A binder for this site has to cover nonpolar side chains while satisfying the charged groups and exposed strand backbone that lie among them. The target is a DUF6265 domain-containing protein from a Bacteroidota bacterium, and the binder is a 63-residue minibinder. Every structure here, and every gain, loss or tie in binding, is computed rather than measured.

Target: MNKLFLFTLSALFLFSLGACNDPNQESINKMKWLEGEWIKEEDGESAIEIWKFDSPLKLQGNGSILVNGDTVFSERMFIETLNSEIIYTAIPSGKKATEFKLVLQEDKRLEFENLEHDFPQRIIYWQENQNTLNARITGLVNNSFKSFEFS

Starting binder: MKKKELDLGVDEASDEELLEFLEAMFGEDVEEFDIDDLDGSSPNPAAYYYMYKAAKKLKEAKQ

Modelled complex:
Amino acid sequence: MNKLFLFTLSALFLFSLGACNDPNQESINKMKWLEGEWIKEEDGESAIEIWKFDSPLKLQGNGSILVNGDTVFSERMFIETLNSEIIYTAIPSGKKATEFKLVLQEDKRLEFENLEHDFPQRIIYWQENQNTLNARITGLVNNSFKSFEFS
Amino acid sequence: MKKKELDLGVDEASDEELLEFLEAMFGEDVEEFDIDDLDGSSPNPAAYYYMYKAAKKLKEAKQ
Repeated sequence: MNKLFLFTLSALFLFSLGACNDPNQESINKMKWLEGEWIKEEDGESAIEIWKFDSPLKLQGNGSILVNGDTVFSERMFIETLNSEIIYTAIPSGKKATEFKLVLQEDKRLEFENLEHDFPQRIIYWQENQNTLNARITGLVNNSFKSFEFS
Repeated sequence: MKKKELDLGVDEASDEELLEFLEAMFGEDVEEFDIDDLDGSSPNPAAYYYMYKAAKKLKEAKQ
């Protein structure tokens, strides 16, 4: 074998590795629109979600509900690749983690699902303008499907 | 400094939809449901907030 053949084989191998880029990293990189501090305030009640990239491969989030200045709910959230799937992990303070699988991604829309969970079974984020993050939940409640999406 | 808005859709839910949600979640115990009994074990802030708003509307409807 001559040196030209060996160089061609090496170049083809490197090109093949480059062509097999991680699609999950590309998917997570497209979630930049989720990053920010998102707040609903009304009559002494606040719901807060804070999202930021921990790395190019991972978003971390913090959610809280305040009533009259008291935190009545808090959780940590993550969006990352686990076992070759994009997983939304939610960890309410003092509670067990629940994992939801990415089942839909469009421009400025994400849907995560766990059909083994009682409620919610689906978590939905989308954005219609840069100043508002929409967040909704759906799932089966007492064997009846319930949706709390805006329509 | 203006903060970005989080929209959970609860303000657009009718009183009937919120009460129907509570009945589905708690069944026969909805009439005795106390808002302080929310334990936060359901993941995602939207779930807690929706249960909280529904419970608040149920309490208002009973007065």

The binder's short strand pairs with the target's backbone at I39, N131, L133 and A135. Its first helix rests against target F119, V141 and F148, while its second reaches I65, F73 and E45. Each mutant is built from and compared with the reference, the best design so far.

## E12Q and F21Y

For the E12Q/F21Y mutant, we'd expect weaker binding than the reference's. Binder E12 lies against target F150, and F21 against target F119 and F148. Tyrosine may bring a hydroxyl into an aromatic patch that cannot satisfy it, but the mutant has no reliable pose, and either substitution could be responsible.

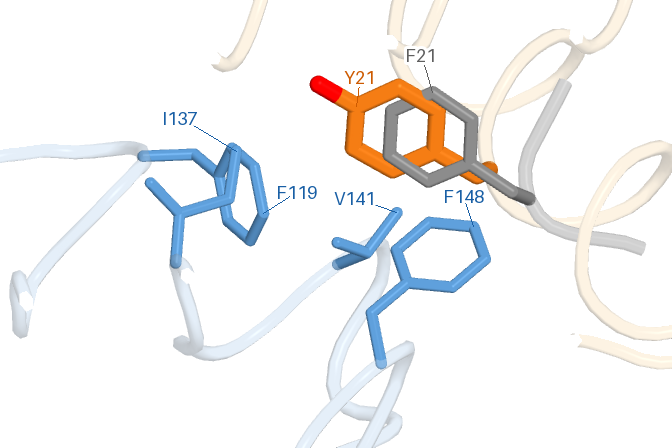
F21Y beside target F119, I137, V141 and F148, with the old side chain gray, the new one orange and target residues blue. These views use one predicted model apiece and draw its polar contacts as dashes; the description keeps to bonds found in a majority of the models.

## D11E, N44D and A46R

With D11E, N44D and A46R, predicted binding is looser. In the reference, D11 pairs with target K40, N44 hydrogen-bonds to target E75, Y88 and Y125, and A46 meets target I137. The new contacts are uncertain, but a carboxylate near E75 and an arginine against I137 are both plausible liabilities.

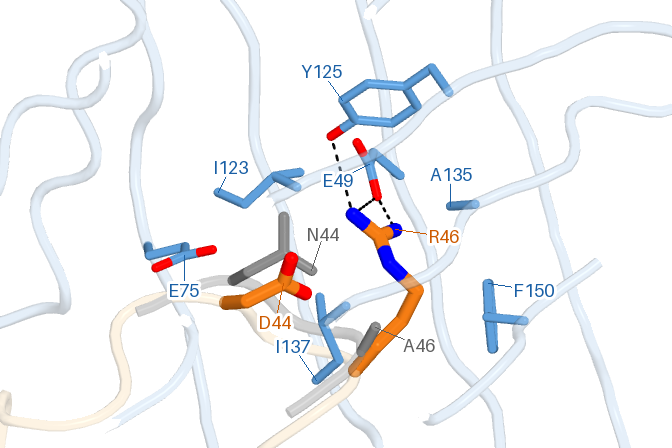
N44D and A46R near target E75, I123, Y125 and I137.

## Y52Q

Y52Q weakens predicted binding. On the second helix, Y52 hydrogen-bonds to target E45 and leans on both E45 and V67. The mutant cannot be placed confidently. Glutamine can still form hydrogen bonds, so the ring's reach and surface are probably what is missed.

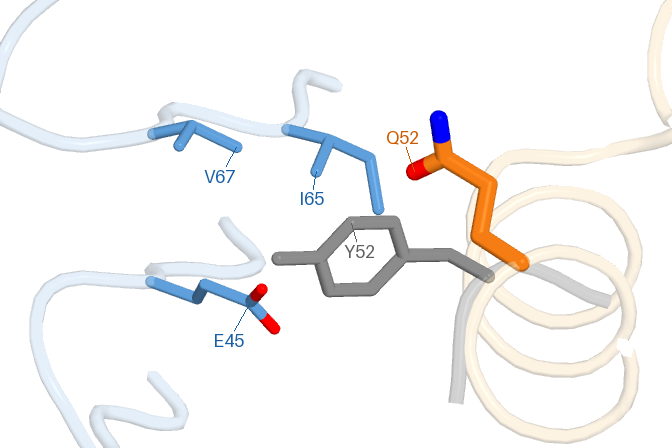
Y52Q with target E45, I65 and V67.

## N44S and P45T

Against the target, the N44S/P45T mutant is predicted to outperform the reference. S44 gives up asparagine's hydrogen bonds and only grazes the target. At the start of the second helix, T45 keeps proline's contact with target E49, meets I65, and hydrogen-bonds to E75 through both backbone and side chain. Binder S42 also gains hydrogen bonds to target H117 and the F119 backbone.

Proline has neither an amide hydrogen nor a hydroxyl to offer a carboxylate, which may explain the gain, although neither substitution is tested alone. Both are carried forward.

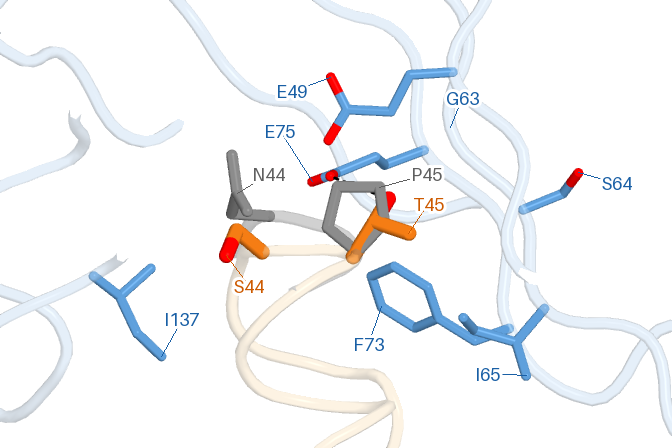
N44S and P45T among target E49, I65, F73 and E75.

## E12Q and Y49I

In this binder, E12Q with Y49I sharply reduces modelled binding. E12 now only brushes target S151, whereas Y49 covers target K40, A47 and I65. No dependable pose emerges, but the shorter, branched isoleucine may fail to span that surface.

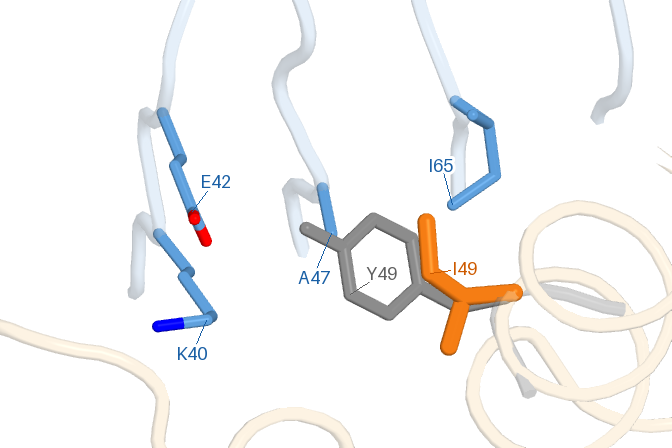
Y49I beside target K40, E42, A47 and I65.

## K4N, L6M and Y50F

Bearing K4N, L6M and Y50F, the binder is expected to bind much less strongly. K4 and L6 both pair with the backbone of target I39, with L6 nestled among W38, I48 and L133; binder Y50 meets target F150. Asparagine's low strand preference or methionine's different shape could disturb the pairing, though the mutant's placement is unresolved.

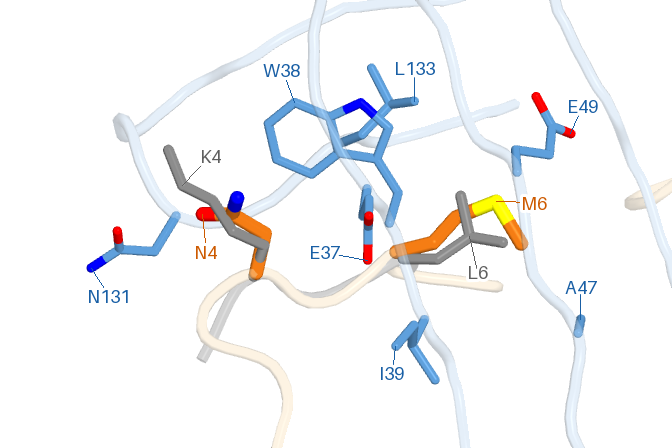
K4N and L6M near target W38, I39 and L133.

## T45A and Y49Q

We'd expect T45A/Y49Q to bind far more weakly than the reference. Alanine removes the hydroxyl that bonds to target E75, and glutamine removes the ring covering target K40, A47 and I65. Either loss could matter, and there is no trustworthy pose to consult.

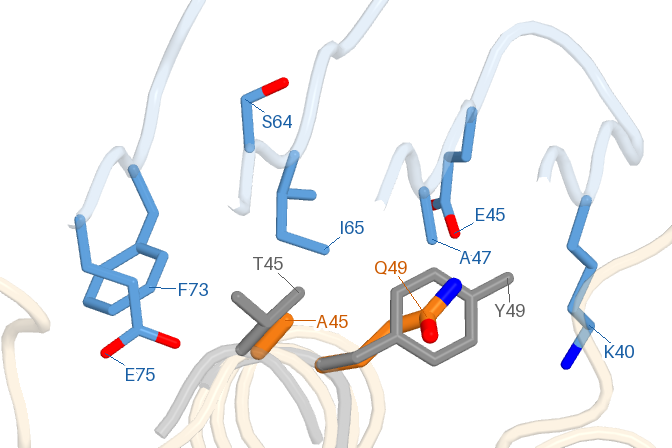
T45A and Y49Q with target K40, A47, I65 and E75.

## K3P, L6Q and E12A

The K3P/L6Q/E12A mutant is computed to be a much looser binder. K3 and E12 hardly engage the target, so suspicion falls on placing a polar amide in L6's largely nonpolar seat. Proline could also distort the entry to the strand; the new geometry is uncertain.

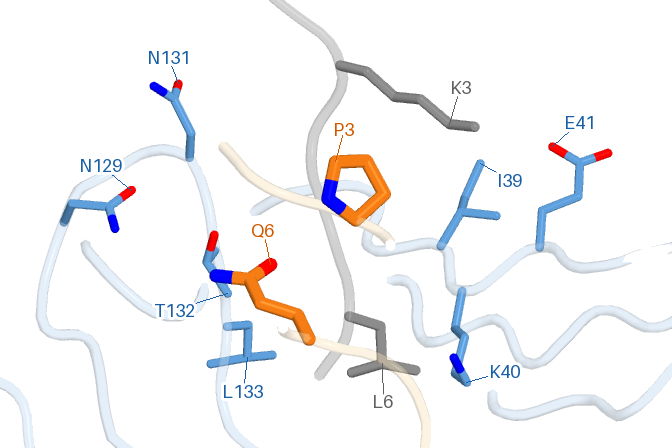
K3P and L6Q laid onto the reference pose, near target I39, E41, N131 and L133.

## L8I and D11L

L8I with D11L greatly weakens predicted binding. Position 8 stays in marginal contact, while L11 trades the salt bridge with target K40 for contact with F148. Binder M25, S41 and S42 also lose contacts, suggesting a wider shift that the new nonpolar contact does not repay.

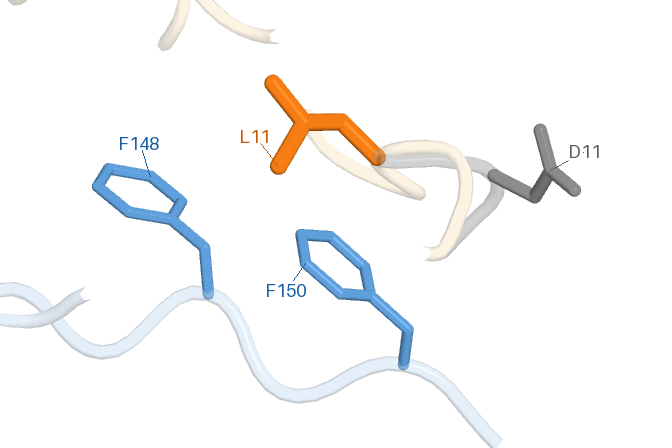
D11L near target F148 and F150, with the old binder laid onto the new pose.

## D39E, S44R and K56E

In the model, D39E/S44R/K56E performs far worse than the reference. D39 only skims target K95, but K56 forms a salt bridge with target E45, which charge reversal would turn into repulsion. Arginine may also crowd the space between target F73 and I137. Without a settled pose, both explanations remain inferences.

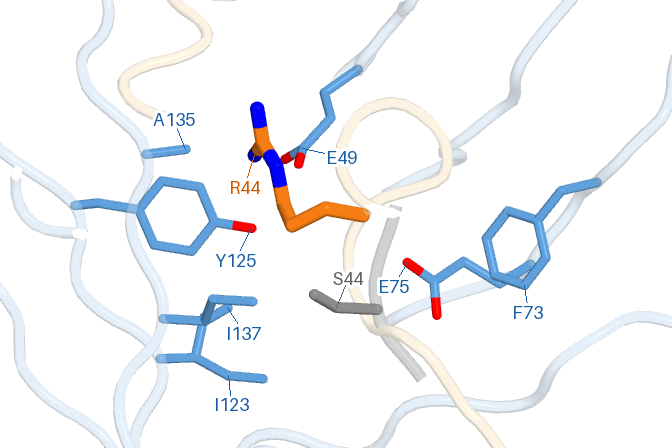
S44R laid onto the reference pose, among target F73, E75, I123 and I137.

## K4V, E5A and A13V

Together, K4V, E5A and A13V markedly reduce expected binding. V4 keeps its pairing with target I39 and adds E37, and position 13 has no steady contact. A5, however, loses the backbone bond to target L133 and the contact with T132, while binder S42 releases target F119. These losses may outweigh the additions.

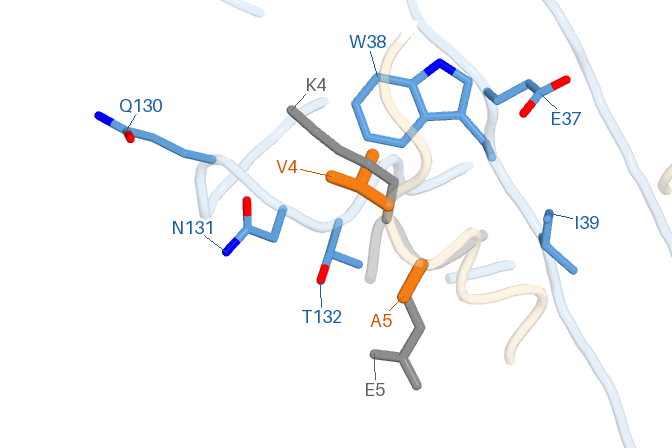
K4V and E5A alongside target E37, W38, I39, N131 and T132.

## L8M

Bearing L8M, the binder has essentially unchanged predicted strength. Methionine settles against target K40 and A47, which leucine only grazes, and binder E17 gains contact with target F150. The added contacts bring no clear benefit, and the reference keeps L8.

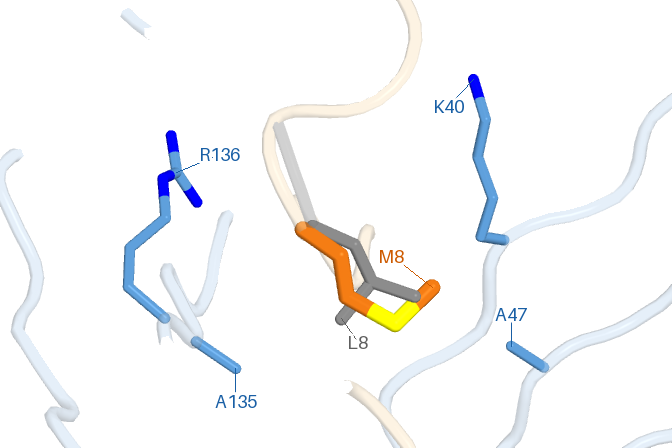
L8M with target K40, A47, A135 and R136.

## F21Y, E23L and A24S

For F21Y/E23L/A24S, we'd expect much weaker binding. E23 has no steady partner, but F21 and A24 face the nonpolar patch of target F119, F148 and V141. Adding hydroxyls there may be costly, consistent with the earlier F21Y mutant, although neither mutant isolates that substitution or gives a reliable pose.

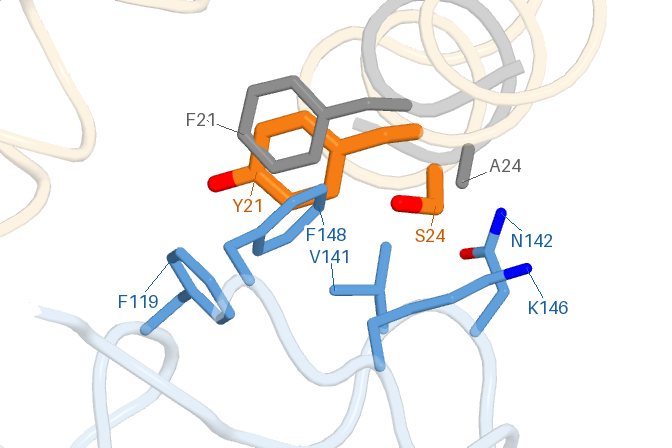
F21Y and A24S laid onto the reference pose, near target F119, V141 and F148.

## E31S, S44G and T45N

E31S, S44G and T45N give far looser predicted binding. Position 31 makes no lasting contact. G44 and N45 bond to target E75 through their backbones, and N45 reaches the backbone of target I48 and S64. However, threonine's side-chain bond to E75 disappears, as do contacts from binder S41 and S42. Those losses, or glycine's flexibility, may be the cause.

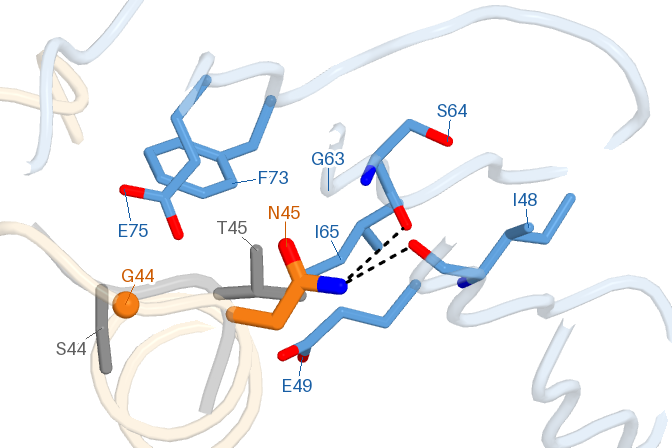
S44G and T45N among target I48, S64, F73 and E75.

## A47Y

A47Y improves predicted binding. The binder's alanine scarcely reaches target P120 and I137, whereas tyrosine lies against F119 and I137, probably filling unused nonpolar space. Binder D39 also gains a backbone hydrogen bond to target K95. This mutant becomes the reference.

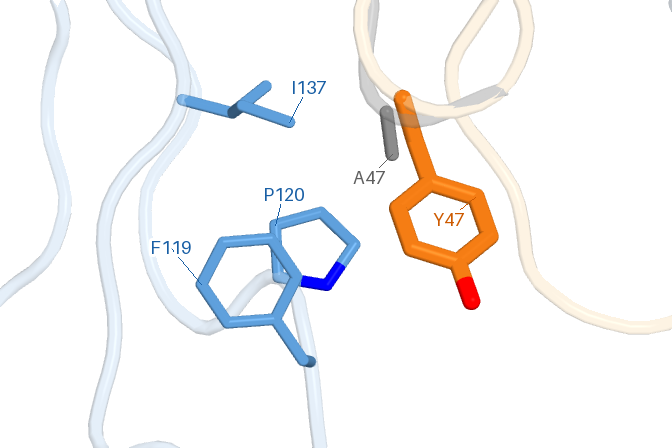
A47Y beside target F119, P120 and I137.

## D7N, F26Y and Y50W

Against the target, D7N/F26Y/Y50W is predicted to perform better than the reference. N7 preserves the strand pairing and replaces the salt bridge to target R136 with a hydrogen bond. W50 keeps target F150 but leaves I137, which binder F21 now contacts, and position 26 has no steady partner. Binder V10 and E20 gain target K40 and K146 respectively, while A13 loses F150. The contacts single out no cause, and all three substitutions are kept.

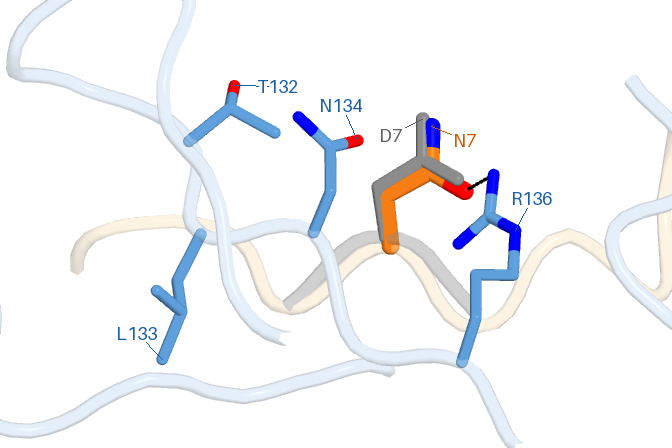
D7N with target T132, L133, N134 and R136.

## What the predictions favor

The best design carries D7N, F26Y, N44S, P45T, A47Y and Y50W, and is predicted to bind far better than the start.

Final binder: MKKKELNLGVDEASDEELLEFLEAMYGEDVEEFDIDDLDGSSPSTAYYYWMYKAAKKLKEAKQ

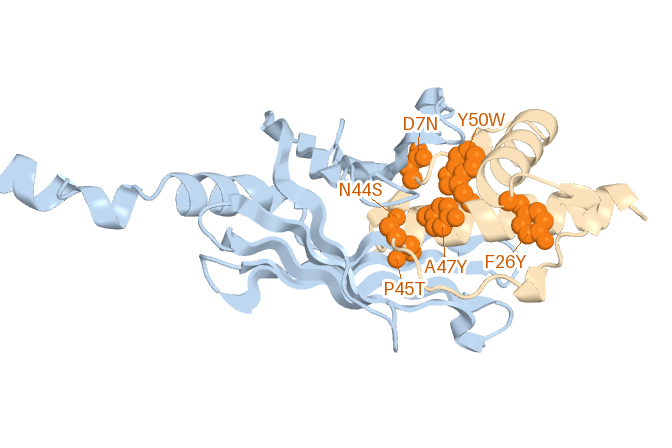
The final complex, with the target pale blue, the binder pale orange and side chains that differ from the start as orange spheres.

The predictions favor a paired strand at binder positions 4 to 7, with leucine at 6, and a nonpolar first-helix face at 21, 24 and 25. They favor a small serine at 44 together with a threonine at 45 that donates hydrogen bonds to target E75. Aromatic side chains at 47 to 50 and at 52 carry much of the second helix's interface, and complementary charges join binder D11 to target K40 and binder K53 and K56 to target E45.

The evidence is most direct for the tyrosines at 47 and 52, each tested alone. The combined mutants argue more tentatively against polar groups at 6, 21 and 24, losing the ring at 49, placing a charge at 44, and breaking the salt bridges at 11 and 56.